User: How does a nanobody grip a surface that mixes charged side chains, small hydrophobic ones and exposed backbone? The target is a Sigma-54 modulation protein-like ribosome-associated protein from Flavobacteriaceae.

Target: METIFEFVNIDKSENLEAFTQKKLNKLETKYDWIVRANIFFKRDENKKPNGYITEVRLSAPGPEIFAQSDENSFEASIAETTRDLDRQCEKRKAKMSTH

Starting nanobody: QVQLVESGGRLVQTGGSLRLSCAASGDTFNVFYMGWFRQAPGKEREFVAAIKTDSGSTYYADSVAGRFTISRDNAKNTVALQMNSLKPEDTAIYYCAAEAWSSSSYSKTYWGQGTQVTVSS

The predicted pose of the binder on its target:
């Protein structure tokens, strides 16, 4: 799975990328039909102590699988977003054929 | 833009077989998946099968695994769905789908018009 990170009007963080990549690697282990993940990190200062927004789009068979969360840290919003993605991927019910 | 045209939907008996075909035309360079979804009356459109255009890897919904086979015909942007051991539960409109890159951040799904498959007792 290809991963593309975007930090929207905030400083890049290698720690956030590594944390997110680890969670996405677990998703790929379960759902090997995902081709690309696009990850967007956003900060909304008007929502303190929340406003740490993580958005992820998965490129897969059918329409994009989309999730986003707004939490009081990026780590929390990454965790919630990836949990939502897992639920949606399970509903897609695609499985690799050995045919 | 990608255009998809399905064919092959018809009435068949339980236990029968049917082959659907889908031809893609237009700007197909960025297509990375082709496949089939279906929609039964009163239900949401659901995934059936897909094939990756680069590797040929195939994926199936649990409800059709072992009964349906997706393939790409040689020469191109045509996919087929061989449906065996058909059940009344397989009755639906079958839509061909193509997934194409529209940017580095987005993809788009193109749909055919649908072809009706009806499996009678």
């Amino acid at each position: 799975m290809e991963t593309i990170f975007e930090f929207v009007n905030i400083d890049k963080s290698e720690n956030l990328e590594a944390f997110t990549q680890k969670k996405l690697n677990k998703l790929e282990t379960k759902y090997d039909w995902i081709v690309r993940a696009n990850i967007f990190f956003k900060r909304d200062e008007n929502k303190k102590p929340n406003g740490y927004i993580t958005e992820v789009r998965l490129s897969a068979p059918g329409p994009e699988i989309f999730a986003q969360s707004d939490e009081n840290s990026f780590e929390a919003s990454i965790a919630e977003t990836t949990r939502d993605l897992d639920r949606q991927c399970e509903k897609r019910k695609a499985k690799m054929s050995t045919h | 833009q990608v255009q998809l045209v399905e064919s092959g939907g018809r009435l068949v008996q339980t236990g029968g077989s049917l082959r659907l075909s889908c031809a893609a035309s237009g700007d197909t360079f960025n297509v990375f998946y082709m496949g089939w979804f279906r929609q039964a009356p009163g239900k949401e459109r659901e995934f059936v099968a897909a094939i990756k255009t680069d590797s040929g890897s195939t994926y199936y919904a649990d409800s059709v695994a072992g009964r349906f086979t997706i393939s790409r015909d040689n020469a191109k942007n045509t996919v087929a769905l061989q449906m065996n051991s058909l059940k009344p539960e397989d009755t639906a409109i079958y839509y061909c789908a193509a997934e194409a890159w529209s940017s580095s951040s987005y993809s788009k799904t193109y749909w055919g018009q649908g072809t009706q498959v009806t499996v009678s007792s």

Reply: It has to cover nonpolar patches while finding partners for the polar groups it buries. All structures and outcomes here come from computation, not measurement. Numbering runs sequentially along each chain, without an antibody scheme, and every replacement is in the nanobody.

User: In CDR3, Y106 rests against the target's R57. Does Y to P at position 106 impair binding?

Reply: Yes, predicted binding is badly impaired. No reliable pose emerges, perhaps because proline removes the aromatic ring and constrains the loop.

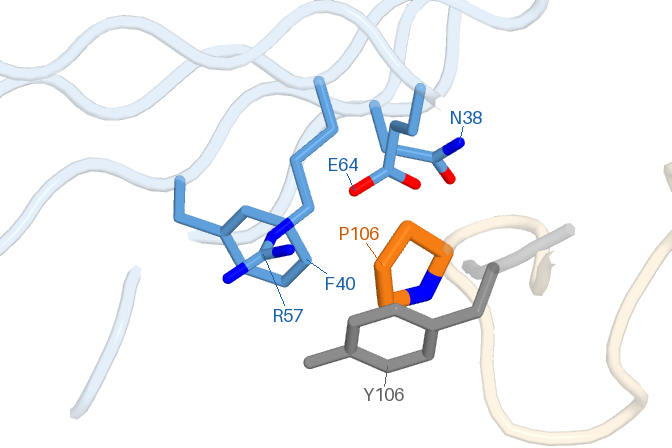
Y to P at position 106 near target N38, F40, R57 and E64, with the old side chain gray, the new orange and target residues blue. In every panel, a dashed line is a polar contact in that particular model; the description keeps to bonds found in a majority of the models.

User: E99 in CDR3 contacts target P61 and G62, hydrogen-bonding to the latter's backbone. What's the effect of E to Q at position 99 with Y to P at position 106?

Reply: Negative, and strongly so in the prediction. The complex is again uncertain. Proline alone already does that, so glutamine's effect is hidden.

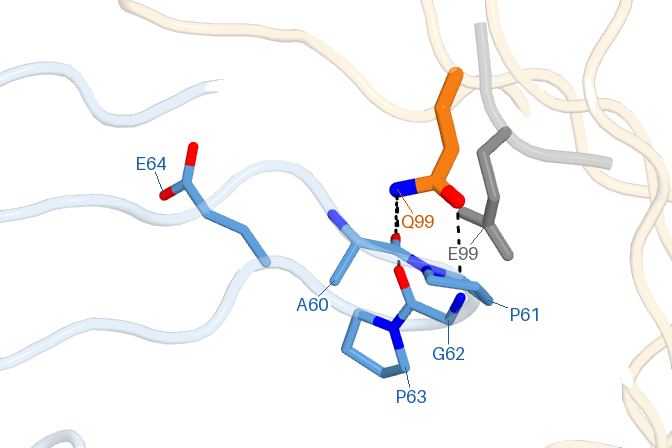
E to Q at position 99, with target A60 through E64.

User: S103 in CDR3 grazes target R36. Does S to T at position 103, with Y to P at position 106, make a stronger partner?

Reply: No, a far weaker one is predicted. There is no dependable pose, so threonine apparently cannot compensate for the proline.

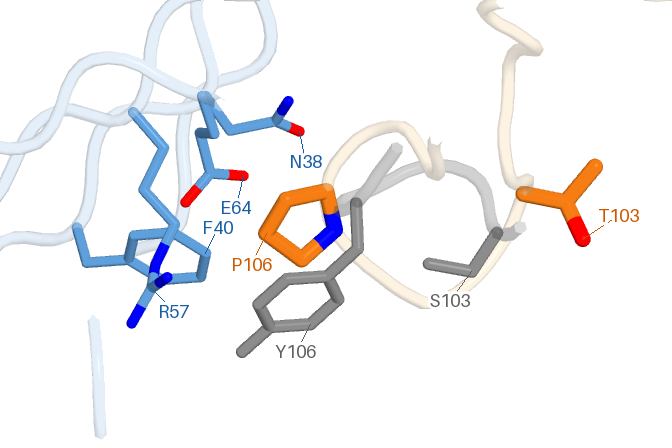
Y to P at position 106 and S to T at position 103, with target N38, F40, R57 and E64.

User: K108 in CDR3 has no lasting target contact. Could K to Y at position 108, with Y to P at position 106, boost binding?

Reply: Yes, predicted binding rises, and this becomes the working design. Y108 lies against target P61 and G62 and hydrogen-bonds to the P61 backbone, while P106 meets target R36, R57, L58 and S59. The pose shifts: framework F37 and F47 gain contacts with target P63 and G62, and Y60 loses its backbone bond to target K95. Since proline alone does poorly, tyrosine probably supplies an anchor. Whether proline helps alongside it is untested.

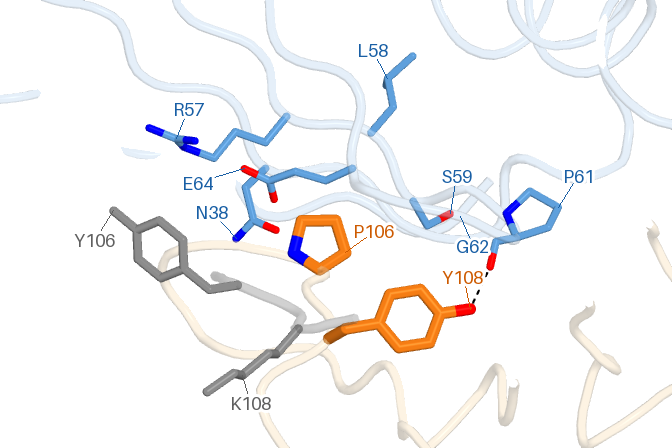
Y to P at position 106 and K to Y at position 108, with target N38, R57, L58, S59, P61, G62 and E64.

User: The backbone of S103 now hydrogen-bonds to target N38. Would you expect S to T at position 103 to help engagement?

Reply: No, it should hinder engagement, so serine stays. The bond moves to target R36, and the nanobody's F47 loses target M96. Threonine's branching may nudge the loop out of place.

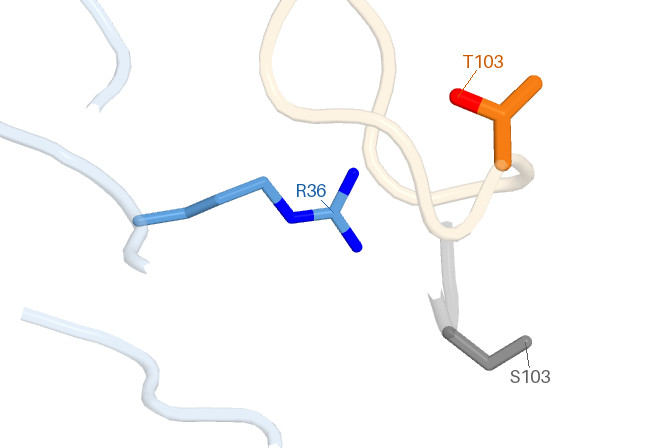
S to T at position 103 near target R36, with the old binder laid onto the new pose.

User: Y59 in CDR2 contacts target W33, P61, M96 and T98, while S104 in CDR3 brushes target N38, F40 and R57. Does Y to M at position 59 with S to Y at position 104 improve binding?

Reply: No, it makes predicted binding much worse, with no trustworthy pose. Losing a broad ring or crowding CDR3 could each be responsible.

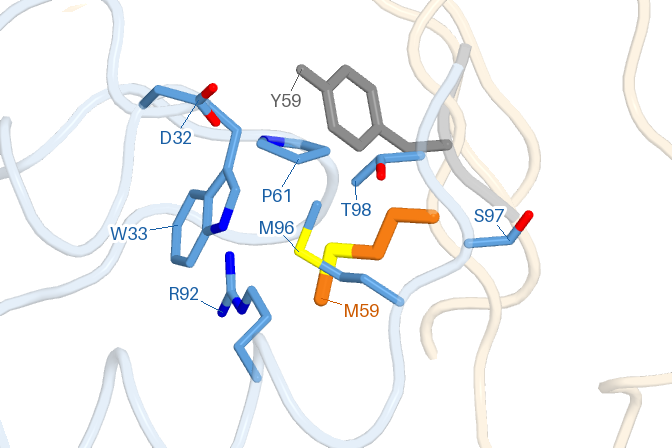
Y to M at position 59, with target D32, W33, P61, R92, M96, S97 and T98.

User: S107 in CDR3 only skims target E64. Does S to A at position 107 impair binding?

Reply: Yes, severely in the model. Alanine lightly touches target S59 and E64. The nanobody's W101 trades target T3 and I4 for V35, and its F32 loses target R36. These changes hardly explain so large a drop, though the hydroxyl may support the loop's shape.

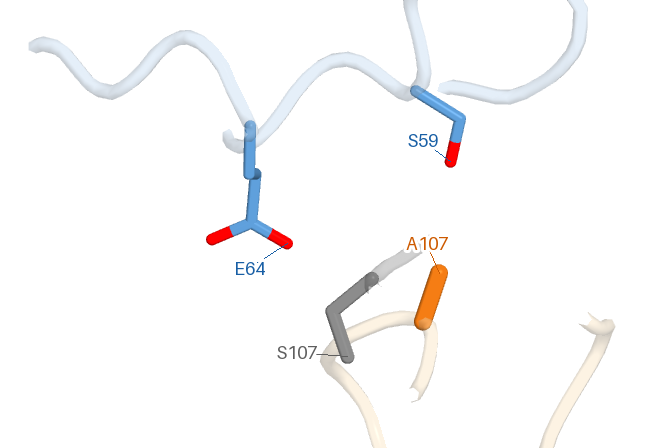
S to A at position 107, with target S59 and E64.

User: Y108 covers target P61 and G62 and bonds to the P61 backbone. What's the effect of Y to F at position 108?

Reply: Sharply negative in the prediction, leaving no credible pose. Only the hydroxyl is removed, which suggests that its hydrogen bond is central to the anchor.

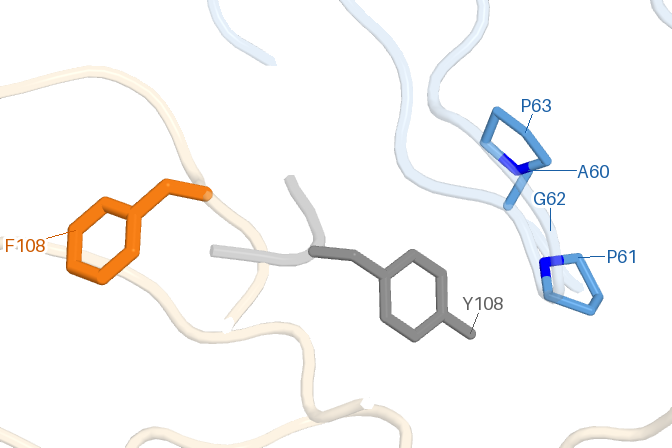
Y to F at position 108 near target A60 through P63, with the variant laid onto the earlier design's pose.

User: K52 in CDR2 leans on target V35. Does K to R at position 52 make a stronger partner?

Reply: Yes, a stronger one is predicted, and it becomes the working design. Arginine keeps the V35 contact and adds a hydrogen bond to the backbone of target D32. Its longer side chain probably reaches a carbonyl that lysine misses.

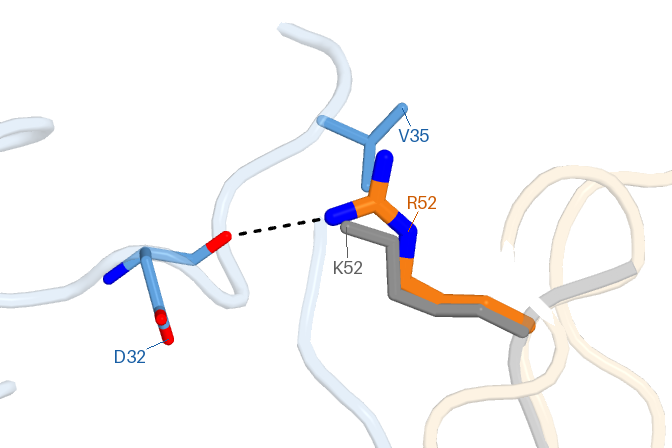
K to R at position 52, with target D32 and V35.

User: T58 in CDR2 grazes target S97, T98 and H99, Y59 contacts target W33, P61, M96 and T98, and S103 bonds to target N38. Could T to N at position 58, Y to F at position 59 and S to L at position 103 boost binding?

Reply: No, they likely reduce it greatly, and the model finds no convincing pose. Leucine may disturb CDR3, as threonine seems to, but the replacements cannot be separated.

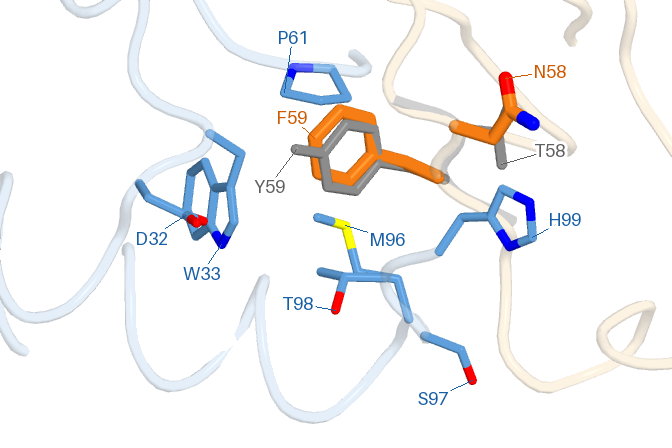
Y to F at position 59 and T to N at position 58, with target D32, W33, P61 and M96 through H99.

User: Given S107's faint contact with target E64, would you expect S to I at position 107 to help?

Reply: No, it is expected to hinder engagement greatly. Isoleucine reaches target R36, L58 and S59, but the nanobody's W101 loses target E2, T3 and I4. Both small and large nonpolar residues fare badly here, suggesting a need for serine's polarity.

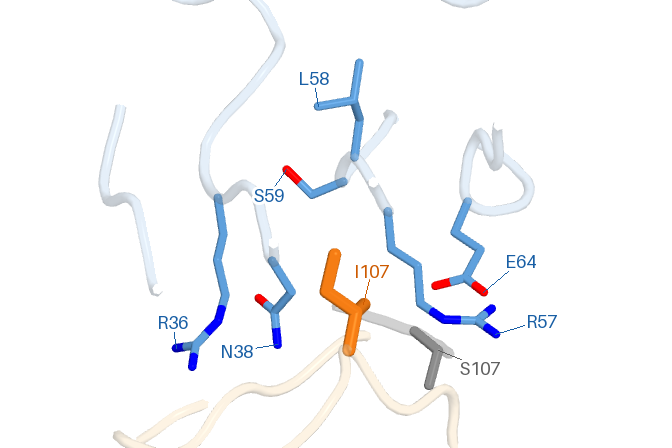
S to I at position 107, with target R36, N38, R57, L58, S59 and E64.

User: E99 now rests on target S59, and Y108 still holds target P61 and G62. Does E to L at position 99 with Y to K at position 108 improve binding?

Reply: No, predicted binding is far worse, and the pose is unresolved. Removing the tyrosine anchor could suffice, so leucine's share is unknown.

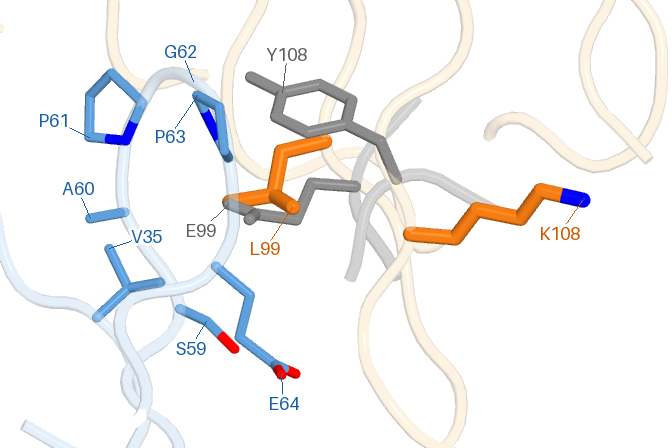
E to L at position 99 and Y to K at position 108, with target V35 and S59 through E64.

User: Y59 sits among target W33, P61, M96 and T98, while S105 in CDR3 brushes target N38, R57 and E64. Does Y to R at position 59 with S to A at position 105 impair binding?

Reply: Yes, heavily in the prediction, with no reliable pose. That largely nonpolar patch may suit tyrosine better, although position 59 is never changed alone.

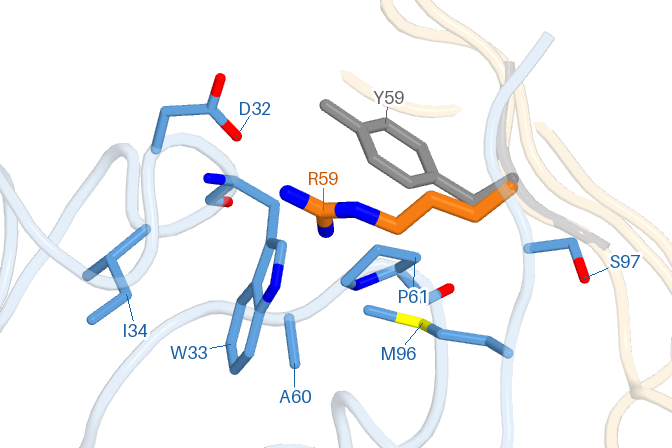
Y to R at position 59 near target D32, W33, I34, A60, P61, M96 and S97, with the variant laid onto the earlier design's pose.

User: A50 in CDR2 abuts target P61, and T58 skims target S97 through H99. What's the effect of A to K at position 50 with T to H at position 58?

Reply: Strongly negative, as modelled, and no clear pose forms. A long, charged lysine may not fit against P61, but histidine could contribute too.

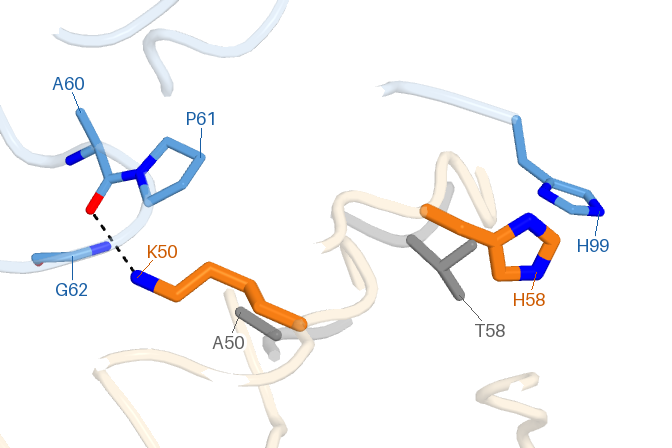
A to K at position 50 and T to H at position 58, with target A60, P61, G62 and H99.

User: F32 in CDR1 contacts target V35, R36 and S59, E99 touches target S59, and A100 has no steady partner. Do F to Y at position 32, E to Q at position 99 and A to S at position 100 make a stronger partner?

Reply: Yes, a stronger one is predicted, and it becomes the working design. Y32 keeps target V35 and R36, and Q99 hydrogen-bonds to the backbone of target A60. The backbones of S100, S103 and S104 gain bonds to target R36, while W101 exchanges target T3, I4 and N38 for V35. Better polar pairing plausibly helps, but no single replacement can take the credit.

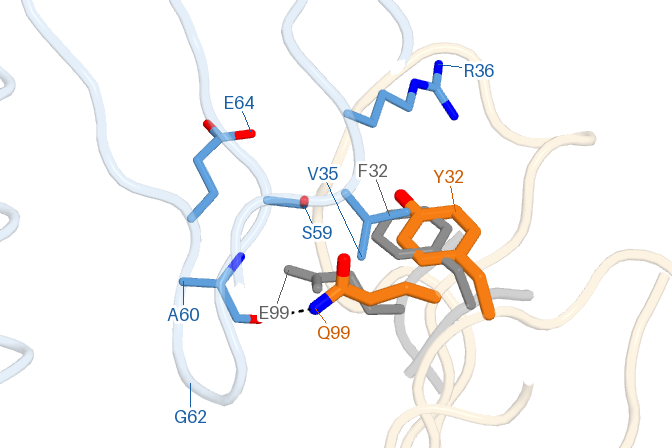
F to Y at position 32 and E to Q at position 99, with target V35, R36, S59, A60, G62 and E64.

User: Q99 bonds to target A60, W101 covers target E2, V35 and R36, and Y108 holds target P61 and G62. Could Q to L at position 99, W to L at position 101 and Y to K at position 108 boost binding?

Reply: No, predicted binding falls steeply. L99 touches target A60 without a hydrogen bond, L101 loses target E2, and K108 finds no steady partner. New CDR3 bonds to target R36 and S59 apparently cannot offset these losses.

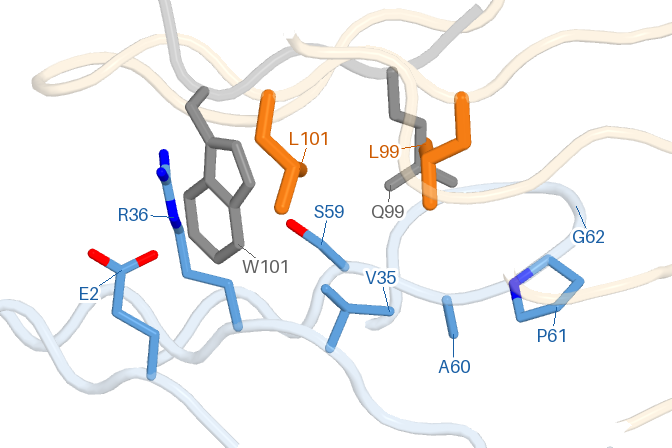
W to L at position 101 and Q to L at position 99, with target E2, V35, R36 and S59 through G62.

User: Which design comes out best?

Reply: The one carrying Y32, R52, Q99, S100, P106 and Y108. Its modelled interface is confident, and its predicted binding is far better than the starting nanobody's.

Final nanobody: QVQLVESGGRLVQTGGSLRLSCAASGDTFNVYYMGWFRQAPGKEREFVAAIRTDSGSTYYADSVAGRFTISRDNAKNTVALQMNSLKPEDTAIYYCAAQSWSSSSPSYTYWGQGTQVTVSS

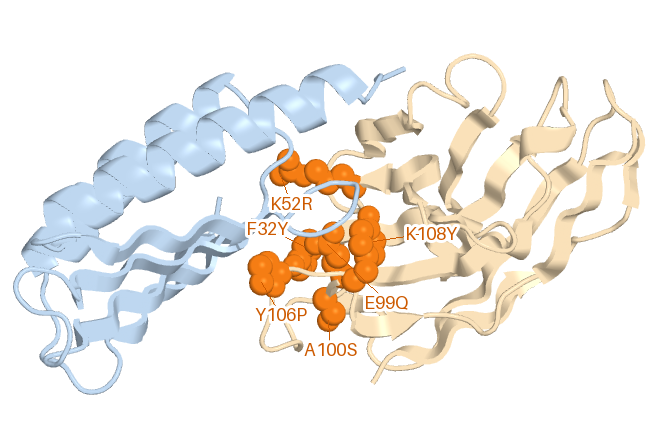
The whole final complex, target pale blue and binder pale orange, with side chains that differ from the start as orange spheres.

User: What does this target want from a binder?

Reply: The predictions favor surrounding the target's A60 to P63 loop with aromatic residues and hydrogen-bonding to its exposed backbone. The clearest needs in the nanobody are tyrosine at 108, hydroxyl included, and arginine at 52, reaching the backbone of target D32. Y33, F37, F47, A50 and Y59 also enclose that loop, while Y32 and W101 cover target V35 and R36, though none is tested alone. Y32, Q99 and S100 are favored as a group, and serines at 103 and 107 appear to position CDR3 along target R36 and N38.

The predictions argue against proline at 106 without Y108, nonpolar residues at 107 and larger ones at 103. Less certainly, they disfavor replacing Y59 or putting a long, charged side chain at 50.